The target is an acyl carrier protein from Actinomycetes, and the sequence used may be a single domain of it. The binding site lay across helices and an adjoining loop, a surface that mixes acidic side chains with hydrophobic ones.

Target sequence: MTSSAVPSPADVRSRTRDALRQRLGPLDTVPDETPLPDALGPRYDSLTALECIGLVEAEFGIEVDFIEHDVRHAFRSIAAITGFVHDLLEDQASLRAHR

Starting nanobody (VHH): EVQLVESGGGLVQPGGSLRLSCAASGFTLDSSYYIHWVRRAPGKGEELVARINLGSGRTYYADSVKGRFTISADISKNTAYLQMNSLRVEDTAVYYCARPPISAPGLPPGTPKFHWGQGTLVTVSS

This is the structural model for those sequences.
Amino acid sequence: MTSSAVPSPADVRSRTRDALRQRLGPLDTVPDETPLPDALGPRYDSLTALECIGLVEAEFGIEVDFIEHDVRHAFRSIAAITGFVHDLLEDQASLRAHR
Amino acid sequence: EVQLVESGGGLVQPGGSLRLSCAASGFTLDSSYYIHWVRRAPGKGEELVARINLGSGRTYYADSVKGRFTISADISKNTAYLQMNSLRVEDTAVYYCARPPISAPGLPPGTPKFHWGQGTLVTVSS
């Protein structure tokens, strides 16, 4: 039986940074709370944001529901993405436990 | 090698219809993938127009196109489509299809990335 434990927020953060680095390059100087458009300027446009959503989906095996969620808000910063992903993984684990 | 090739664009009058095709090669469209349609109007940024999860059939449409556009796929033809009805001048753009990255057990290691087509131009003009 595999553990149903959701990765810790720190683990989610680390994996989020790794996934985003694949498209955005080094993020060493980007604070978690800084909005990505502000931290990256012209490098972070609407196409890049769309690609980052896809990378996060692939990393965590999740599907972001663009109808149910305010995706622009949820993906505004590394901290926001981390919280959104962690909450989603917790919700999914809870639903599987009650099925 | 993964490729996506769009076709079906052209000049059409307001109120008209077009069907865009996105022919995939180098992989088989199946339940593992999403397909996106993204457009870029002259001098503007990119807009996600439609998205389909081929596994669940779940779709997303931008508010600007809801009720007018329909995304679909025909697995037997390895092709995705965007049916565009009641076209408006503001729908004028280059339309791209894309395949978001996936992670699957047993695949060779590699950098996950989006795969994009080259685009097809849609011009809506009276």
């Amino acid at each position: 039986m595999t553990s149903s434990a959701v990765p810790s927020p720190a683990d989610v953060r680390s994996r989020t940074r790794d996934a985003l680095r694949q498209r955005l390059g080094p993020l060493d100087t980007v604070p978690d709370e800084t909005p990505l458009p502000d931290a990256l300027g012209p490098r972070y446009d609407s196409l890049t944001a769309l690609e980052c959503i896809g990378l996060v989906e692939a990393e965590f095996g999740i599907e972001v529901d663009f109808i149910e969620h305010d995706v622009r808000h949820a993906f505004r910063s590394i901290a926001a993405i981390t919280g959104f992903v962690h909450d989603l993984l917790e919700d999914q684990a809870s639903l599987r436990a009650h099925r | 090698e993964v490729q996506l090739v769009e076709s079906g664009g052209g000049l059409v009058q307001p109120g008209g219809s077009l069907r865009l095709s996105c022919a995939a090669s180098g992989f088989t469209l199946d339940s593992s993938y999403y397909i996106h349609w993204v457009r870029r109007a002259p001098g503007k940024g990119e807009e996600l127009v439609a998205r389909i999860n081929l596994g669940s059939g779940r779709t997303y449409y931008a508010d600007s196109v809801k009720g007018r556009f329909t995304i679909s796929a025909d697995i037997s033809k390895n092709t995705a489509y965007l049916q565009m009805n009641s076209l408006r001048v503001e729908d004028t753009a280059v339309y791209y299809c894309a395949r978001p990255p996936i992670s699957a057990p047993g695949l060779p290691p590699g950098t996950p990335k989006f795969h994009w087509g080259q685009g097809t131009l849609v011009t809506v003009s009276s």

All structures and outcomes here were computed, and no binding was measured. Residues are numbered sequentially along each chain, not by an antibody scheme. Every mutation was in the binder and was made on the running best.

## Variant 1: R51I/S56D

In CDR2, R51 formed a salt bridge with target E57 and rested against target F66, while S56 had no steady partner. For R51I/S56D, predicted binding deteriorated sharply. The binder could not be placed reliably; losing the salt bridge while adding negative charge near an acidic surface may explain why.

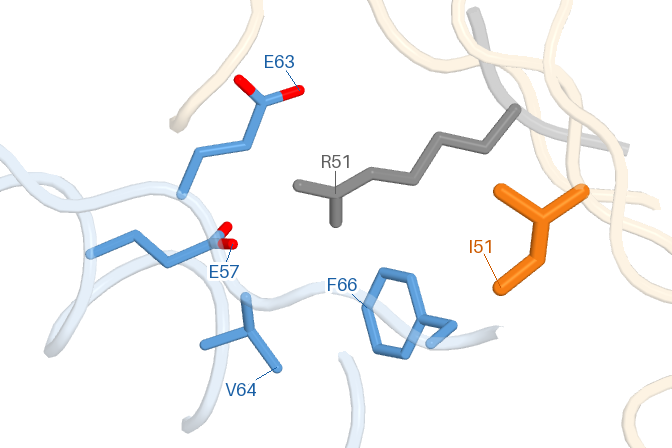
R51I, with the old side chain gray, the new one orange, and target E57, E63, V64 and F66 blue. Each close-up shows one of several predicted models, with close polar atoms joined by dashes; only those that persist from model to model count as bonds in the text.

## Variant 2: R51T/R58K

This pair replaced the arginines that bridged to target E57 and E63, respectively. The computed consequence was much worse binding. No dependable pose emerged, perhaps because threonine is too short, and lacks the charge, to pair with target E57.

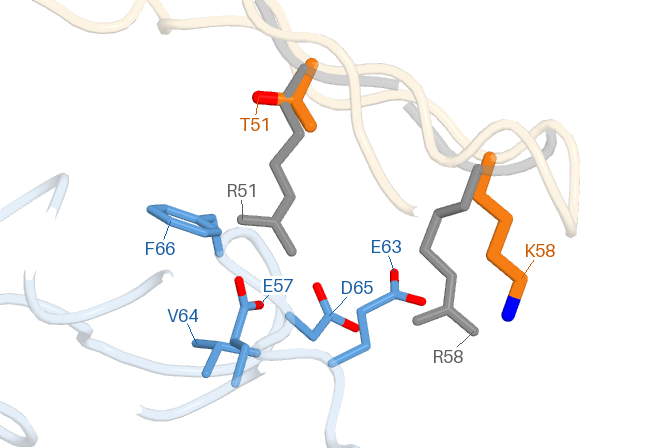
R51T/R58K laid onto the earlier pose, near target E57, E63 and F66.

## Variant 3: R58Y/F114V

R58 paired with target E63, and F114 in CDR3 covered target L50, E51 and G54. R58Y/F114V was predicted to fall far short of the running best. Its placement was uncertain. Valine would cover less of the helix and tyrosine lacks arginine's charge, so either could have contributed.

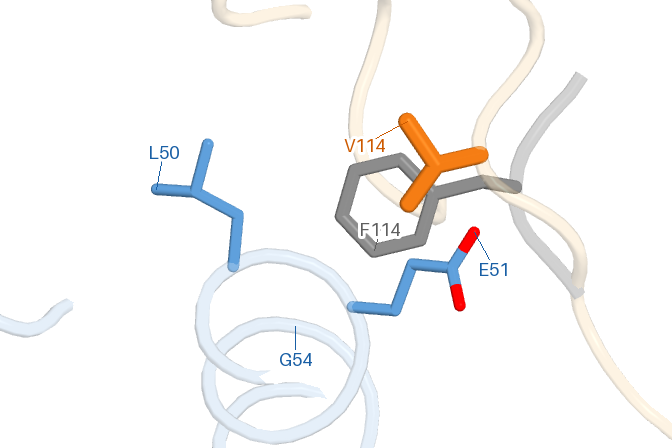
F114V beside target L50, E51 and G54.

## Variant 4: R51K/S56H

Lysine replaced the arginine facing target E57 and F66, and histidine replaced a serine with no regular contact. Modelled binding dropped steeply. There was no trustworthy pose to explain this, and with the positive charge at 51 retained, neither mutation could be singled out.

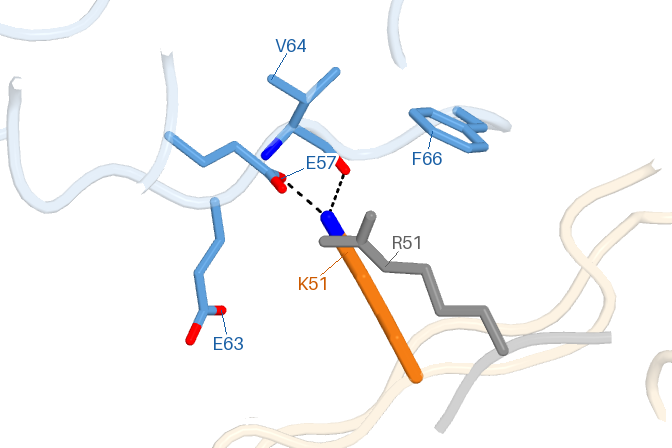
R51K with target E57, E63, V64 and F66.

## Variant 5: S103R/K113I

In CDR3, S103 lay against target A58, and K113 made no lasting contact. S103R/K113I improved predicted binding and became the running best.

I113 now met target L55, while R103 only grazed target A58. Binder A104 gained packing and a backbone-to-backbone hydrogen bond with target A58, and binder R51 bonded to the backbone of target V64, although binder P101 left target L55. Isoleucine plausibly suited the exposed leucine better than lysine had, but its effect was not isolated.

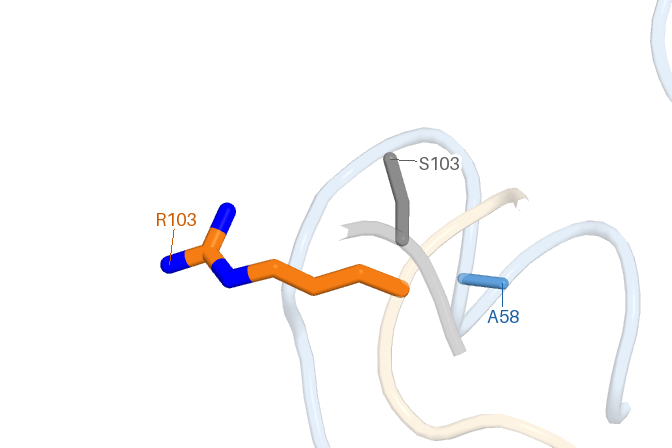
S103R next to target A58.

## Variant 6: R103N/A104P/L107P

A104 held target A58 through packing and its backbone bond; R103 and L107 brushed target A58 and Q22, respectively. The variant underperformed the running best in the prediction.

N103 and P107 had no stable contacts, and P104 just reached target Q22. Binder I113 and F114 gained backbone hydrogen bonds to target E51, which apparently did not make up for releasing target A58.

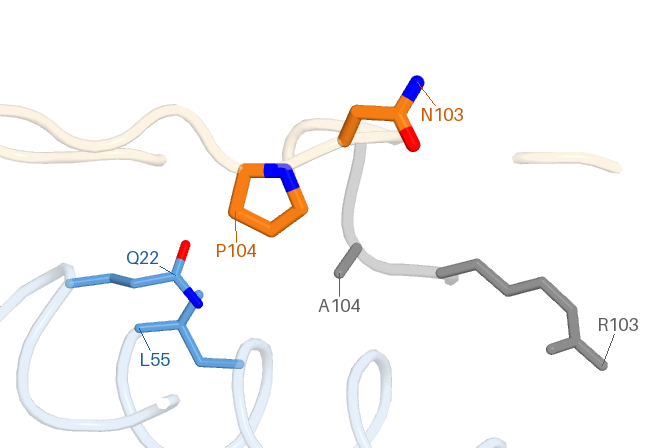
R103N/A104P near target Q22 and L55, with the old binder laid onto the new pose.

## Variant 7: R51N/I113T/F114L

R51 engaged target E57, V64 and F66, I113 touched target L55, and F114 covered target E51 and G54. For this variant, expected binding deteriorated greatly. No reliable complex formed, possibly because a charge pair and hydrophobic coverage were disturbed together.

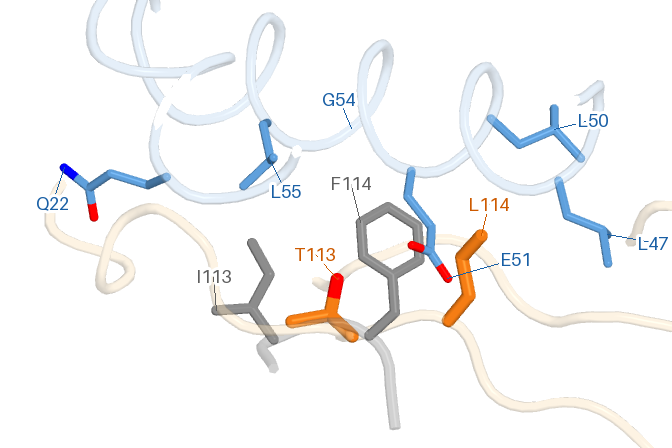
I113T/F114L with target Q22, E51, G54 and L55.

## Variant 8: P100F/R103S/A104L

P100 had no steady contact, R103 grazed target A58, and A104 packed against and bonded to that same alanine. The predicted consequence was much better binding, and all three mutations were carried forward.

F100 lay across target L50, E51 and G54, and L104 against target A58 and E59. The restored S103 stayed marginal. Binder I113 added target Q22, and binder F114 shifted from target G54 to L55. Glycine leaves room on a helix face for a ring, so the larger hydrophobic residues probably filled the interface better, though their shares are unknown.

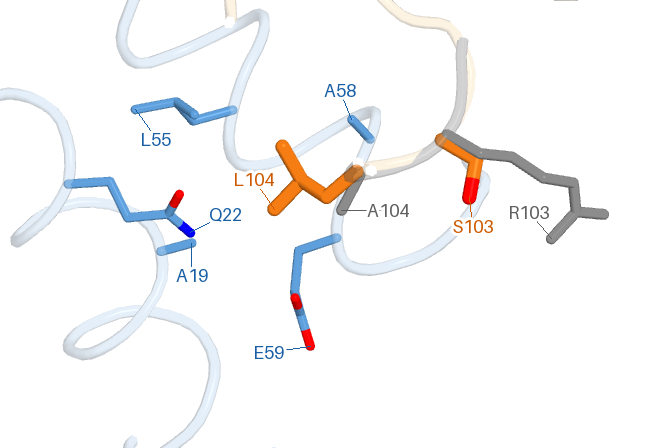
R103S/A104L with target Q22, L55, A58 and E59.

## Variant 9: R51H/I102V

R51 still held target E57, V64 and F66, whereas I102 only skimmed target E57 and A58. R51H/I102V was computed to trail the running best badly. Its pose was unresolved. Histidine, shorter and mostly neutral, was likely a poor partner for the glutamate.

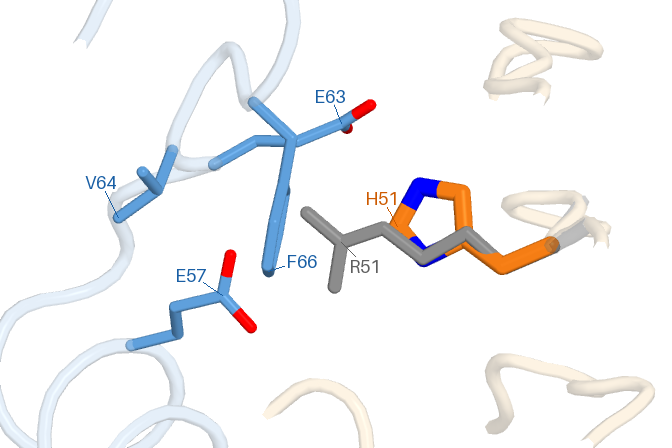
R51H laid onto the earlier pose, near target E57, V64 and F66.

## Variant 10: F100L/F114Y

F100 spanned target L50, E51 and G54, and F114 sat on target E51 and L55. With F100L/F114Y, predicted binding fell sharply.

L100 kept only target G54, and binder I113 lost target Q22. Y114 contacted target E51, G54 and L55 and hydrogen-bonded to the glutamate's backbone. Reduced coverage at 100 is a plausible cause, though the tyrosine may also have cost something.

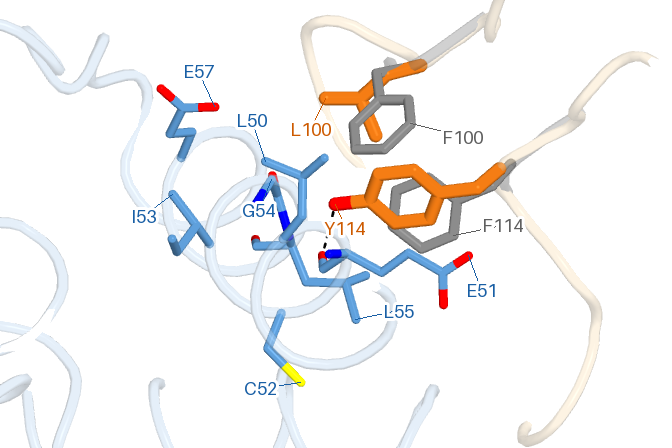
F100L/F114Y with target L50, E51, G54 and L55.

## Variant 11: R51S/I102T

Small polar residues replaced R51, the partner of target E57, V64 and F66, and I102, which lightly touched target E57 and A58. Modelled binding became far worse. No convincing pose was found, consistent with serine being unable to supply the salt bridge.

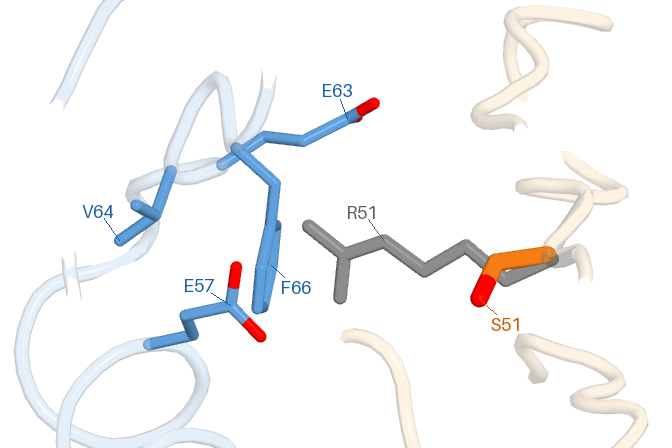
R51S laid onto the earlier pose, near target E57, V64 and F66.

## Variant 12: S103A/F114Y

S103 brushed target A58, and F114 rested on target E51 and L55. S103A/F114Y was predicted to underperform the running best.

A103 remained peripheral. Y114 kept both contacts and added hydrogen bonds to the backbone of both residues, so the contacts do not explain the decline. Burying a hydroxyl may have cost more than those bonds returned.

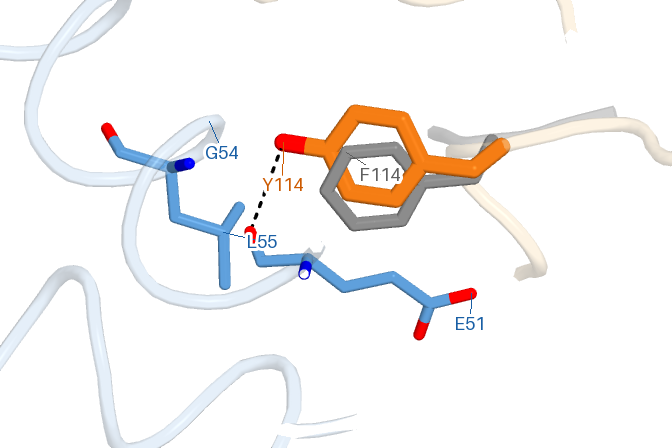
F114Y beside target E51, G54 and L55.

## Variant 13: N53R/F114H

N53 in CDR2 hydrogen-bonded to target E63, and F114 covered target E51 and L55. For N53R/F114H, computed binding deteriorated severely.

R53 formed a salt bridge with target E63, and H114 bonded to target E51 but lost target L55. Binder Y60 and I113 also lost target I67 and Q22, respectively. The new polar contacts seemingly could not replace the lost packing.

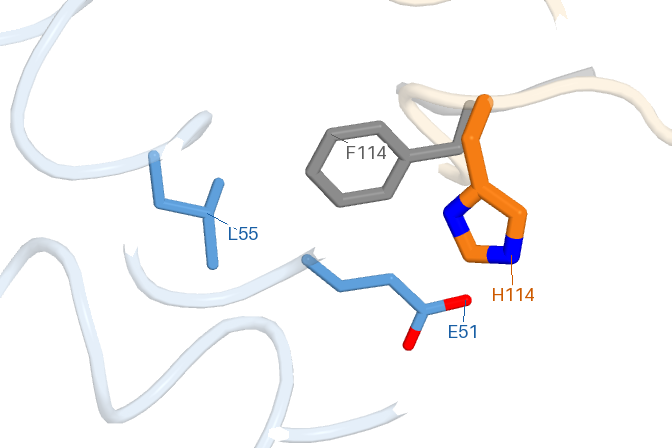
F114H with target E51 and L55.

## Variant 14: Y34V/F114H

Y34 in CDR1 leaned on target E63, and F114 on target E51 and L55. Replacing both made predicted binding much worse. The binder had no reliable placement, perhaps because packing was weakened at the target's loop and helix at once.

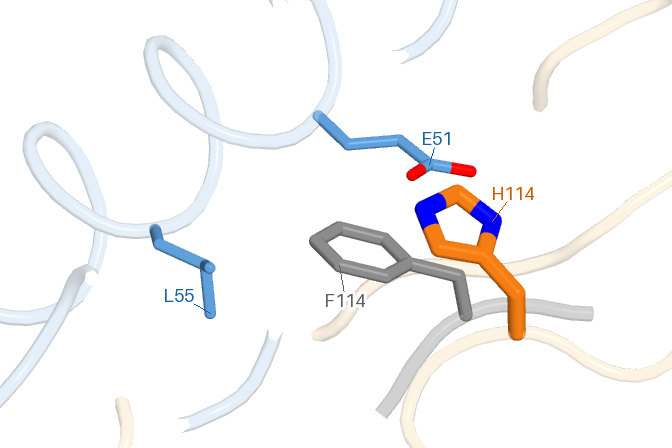
F114H next to target E51 and L55.

## Variant 15: Y34F/R51K

Y34 touched target E63, while R51 engaged target E57, V64 and F66. Y34F/R51K was predicted to outperform the running best and replaced it.

F34 still met target E63. K51 kept the salt bridge to target E57 and the bond to the backbone of target V64, but left target F66. Binder V38 gained target L50. At target E63, binder N53 added packing and binder Y60 a hydrogen bond, while binder R58 lost its salt bridge. Y60 also lost packing against target F66 and I67.

Lysine could evidently do arginine's polar work here, which suggests that variant 4 suffered from S56H or from its different background, including Y34 and the earlier CDR3. Neither mutation can be credited alone.

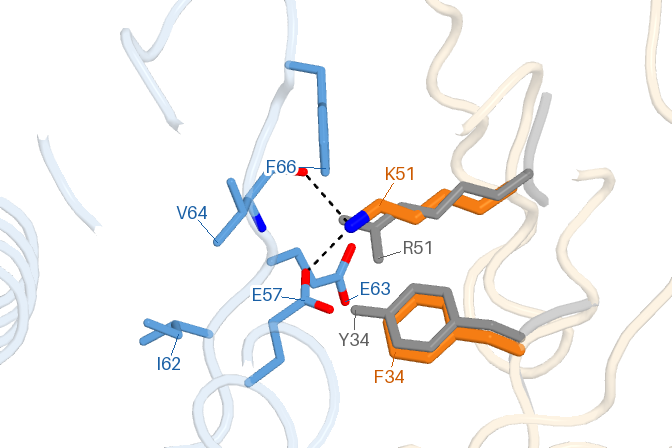
Y34F/R51K with target E57, E63, V64 and F66.

## Variant 16: I102T/L104P/P105G

I102 skimmed target E57 and A58, L104 covered target A58 and E59, and P105 had no consistent partner. For this variant, expected binding deteriorated sharply.

P104 retained only target E59, while T102 stayed marginal and G105 unengaged. Lost packing at target A58, or a loop reshaped by moving the proline, could be responsible.

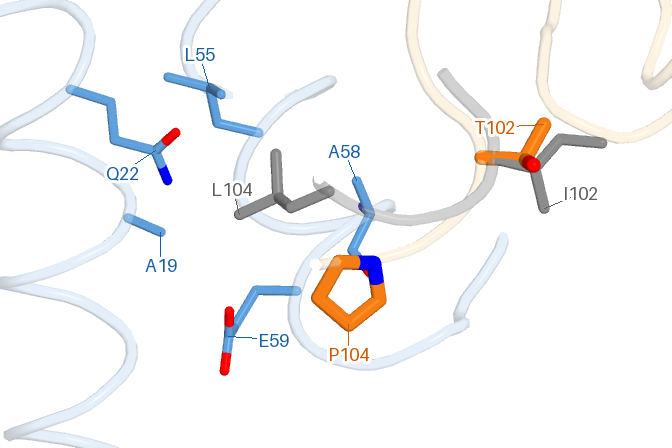
I102T/L104P with target Q22, L55, A58 and E59.

## What the predictions favor

Variant 15 was the best design overall, with far better predicted binding than the start. It carried Y34F/R51K/P100F/A104L/K113I.

Final sequence: EVQLVESGGGLVQPGGSLRLSCAASGFTLDSSYFIHWVRRAPGKGEELVAKINLGSGRTYYADSVKGRFTISADISKNTAYLQMNSLRVEDTAVYYCARFPISLPGLPPGTPIFHWGQGTLVTVSS

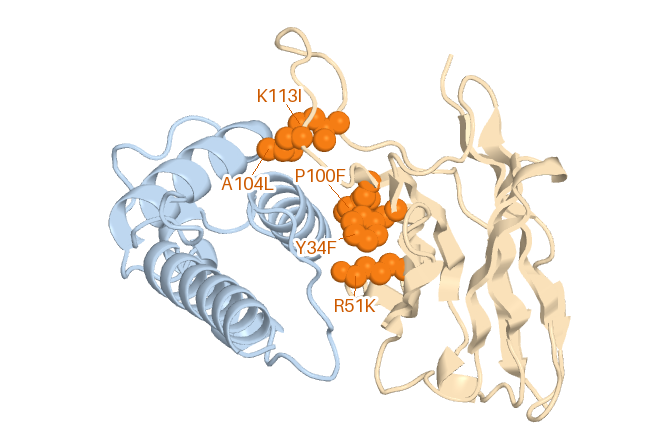
The final complex, with the target pale blue, the binder pale orange, and side chains that differ from the start as orange spheres.

The predictions favored broad hydrophobic coverage of the target's helices by CDR3: phenylalanine at 100 over target E51 and G54, leucine at 104 on target A58 and E59, isoleucine at 113 on target Q22 and L55, and phenylalanine at 114 on target E51 and L55. Toward the target's loop, they favored a long positive side chain at 51 to pair with target E57, and an aromatic ring at 34 plus hydrogen bonds from binder N53 and Y60 around target E63. Binder framework residues E46 and W116 also hydrogen-bonded to target S46 and E51, respectively, but were never varied.

The changes to avoid were short or neutral residues at 51, smaller or more polar ones at 114, loss of the ring at 34 or 100, and proline at 104. Each came with other mutations, so the repeated patterns at 51 and 114 are the firmest. Extra hydrogen bonds or salt bridges did not rescue predicted binding when hydrophobic packing was given up.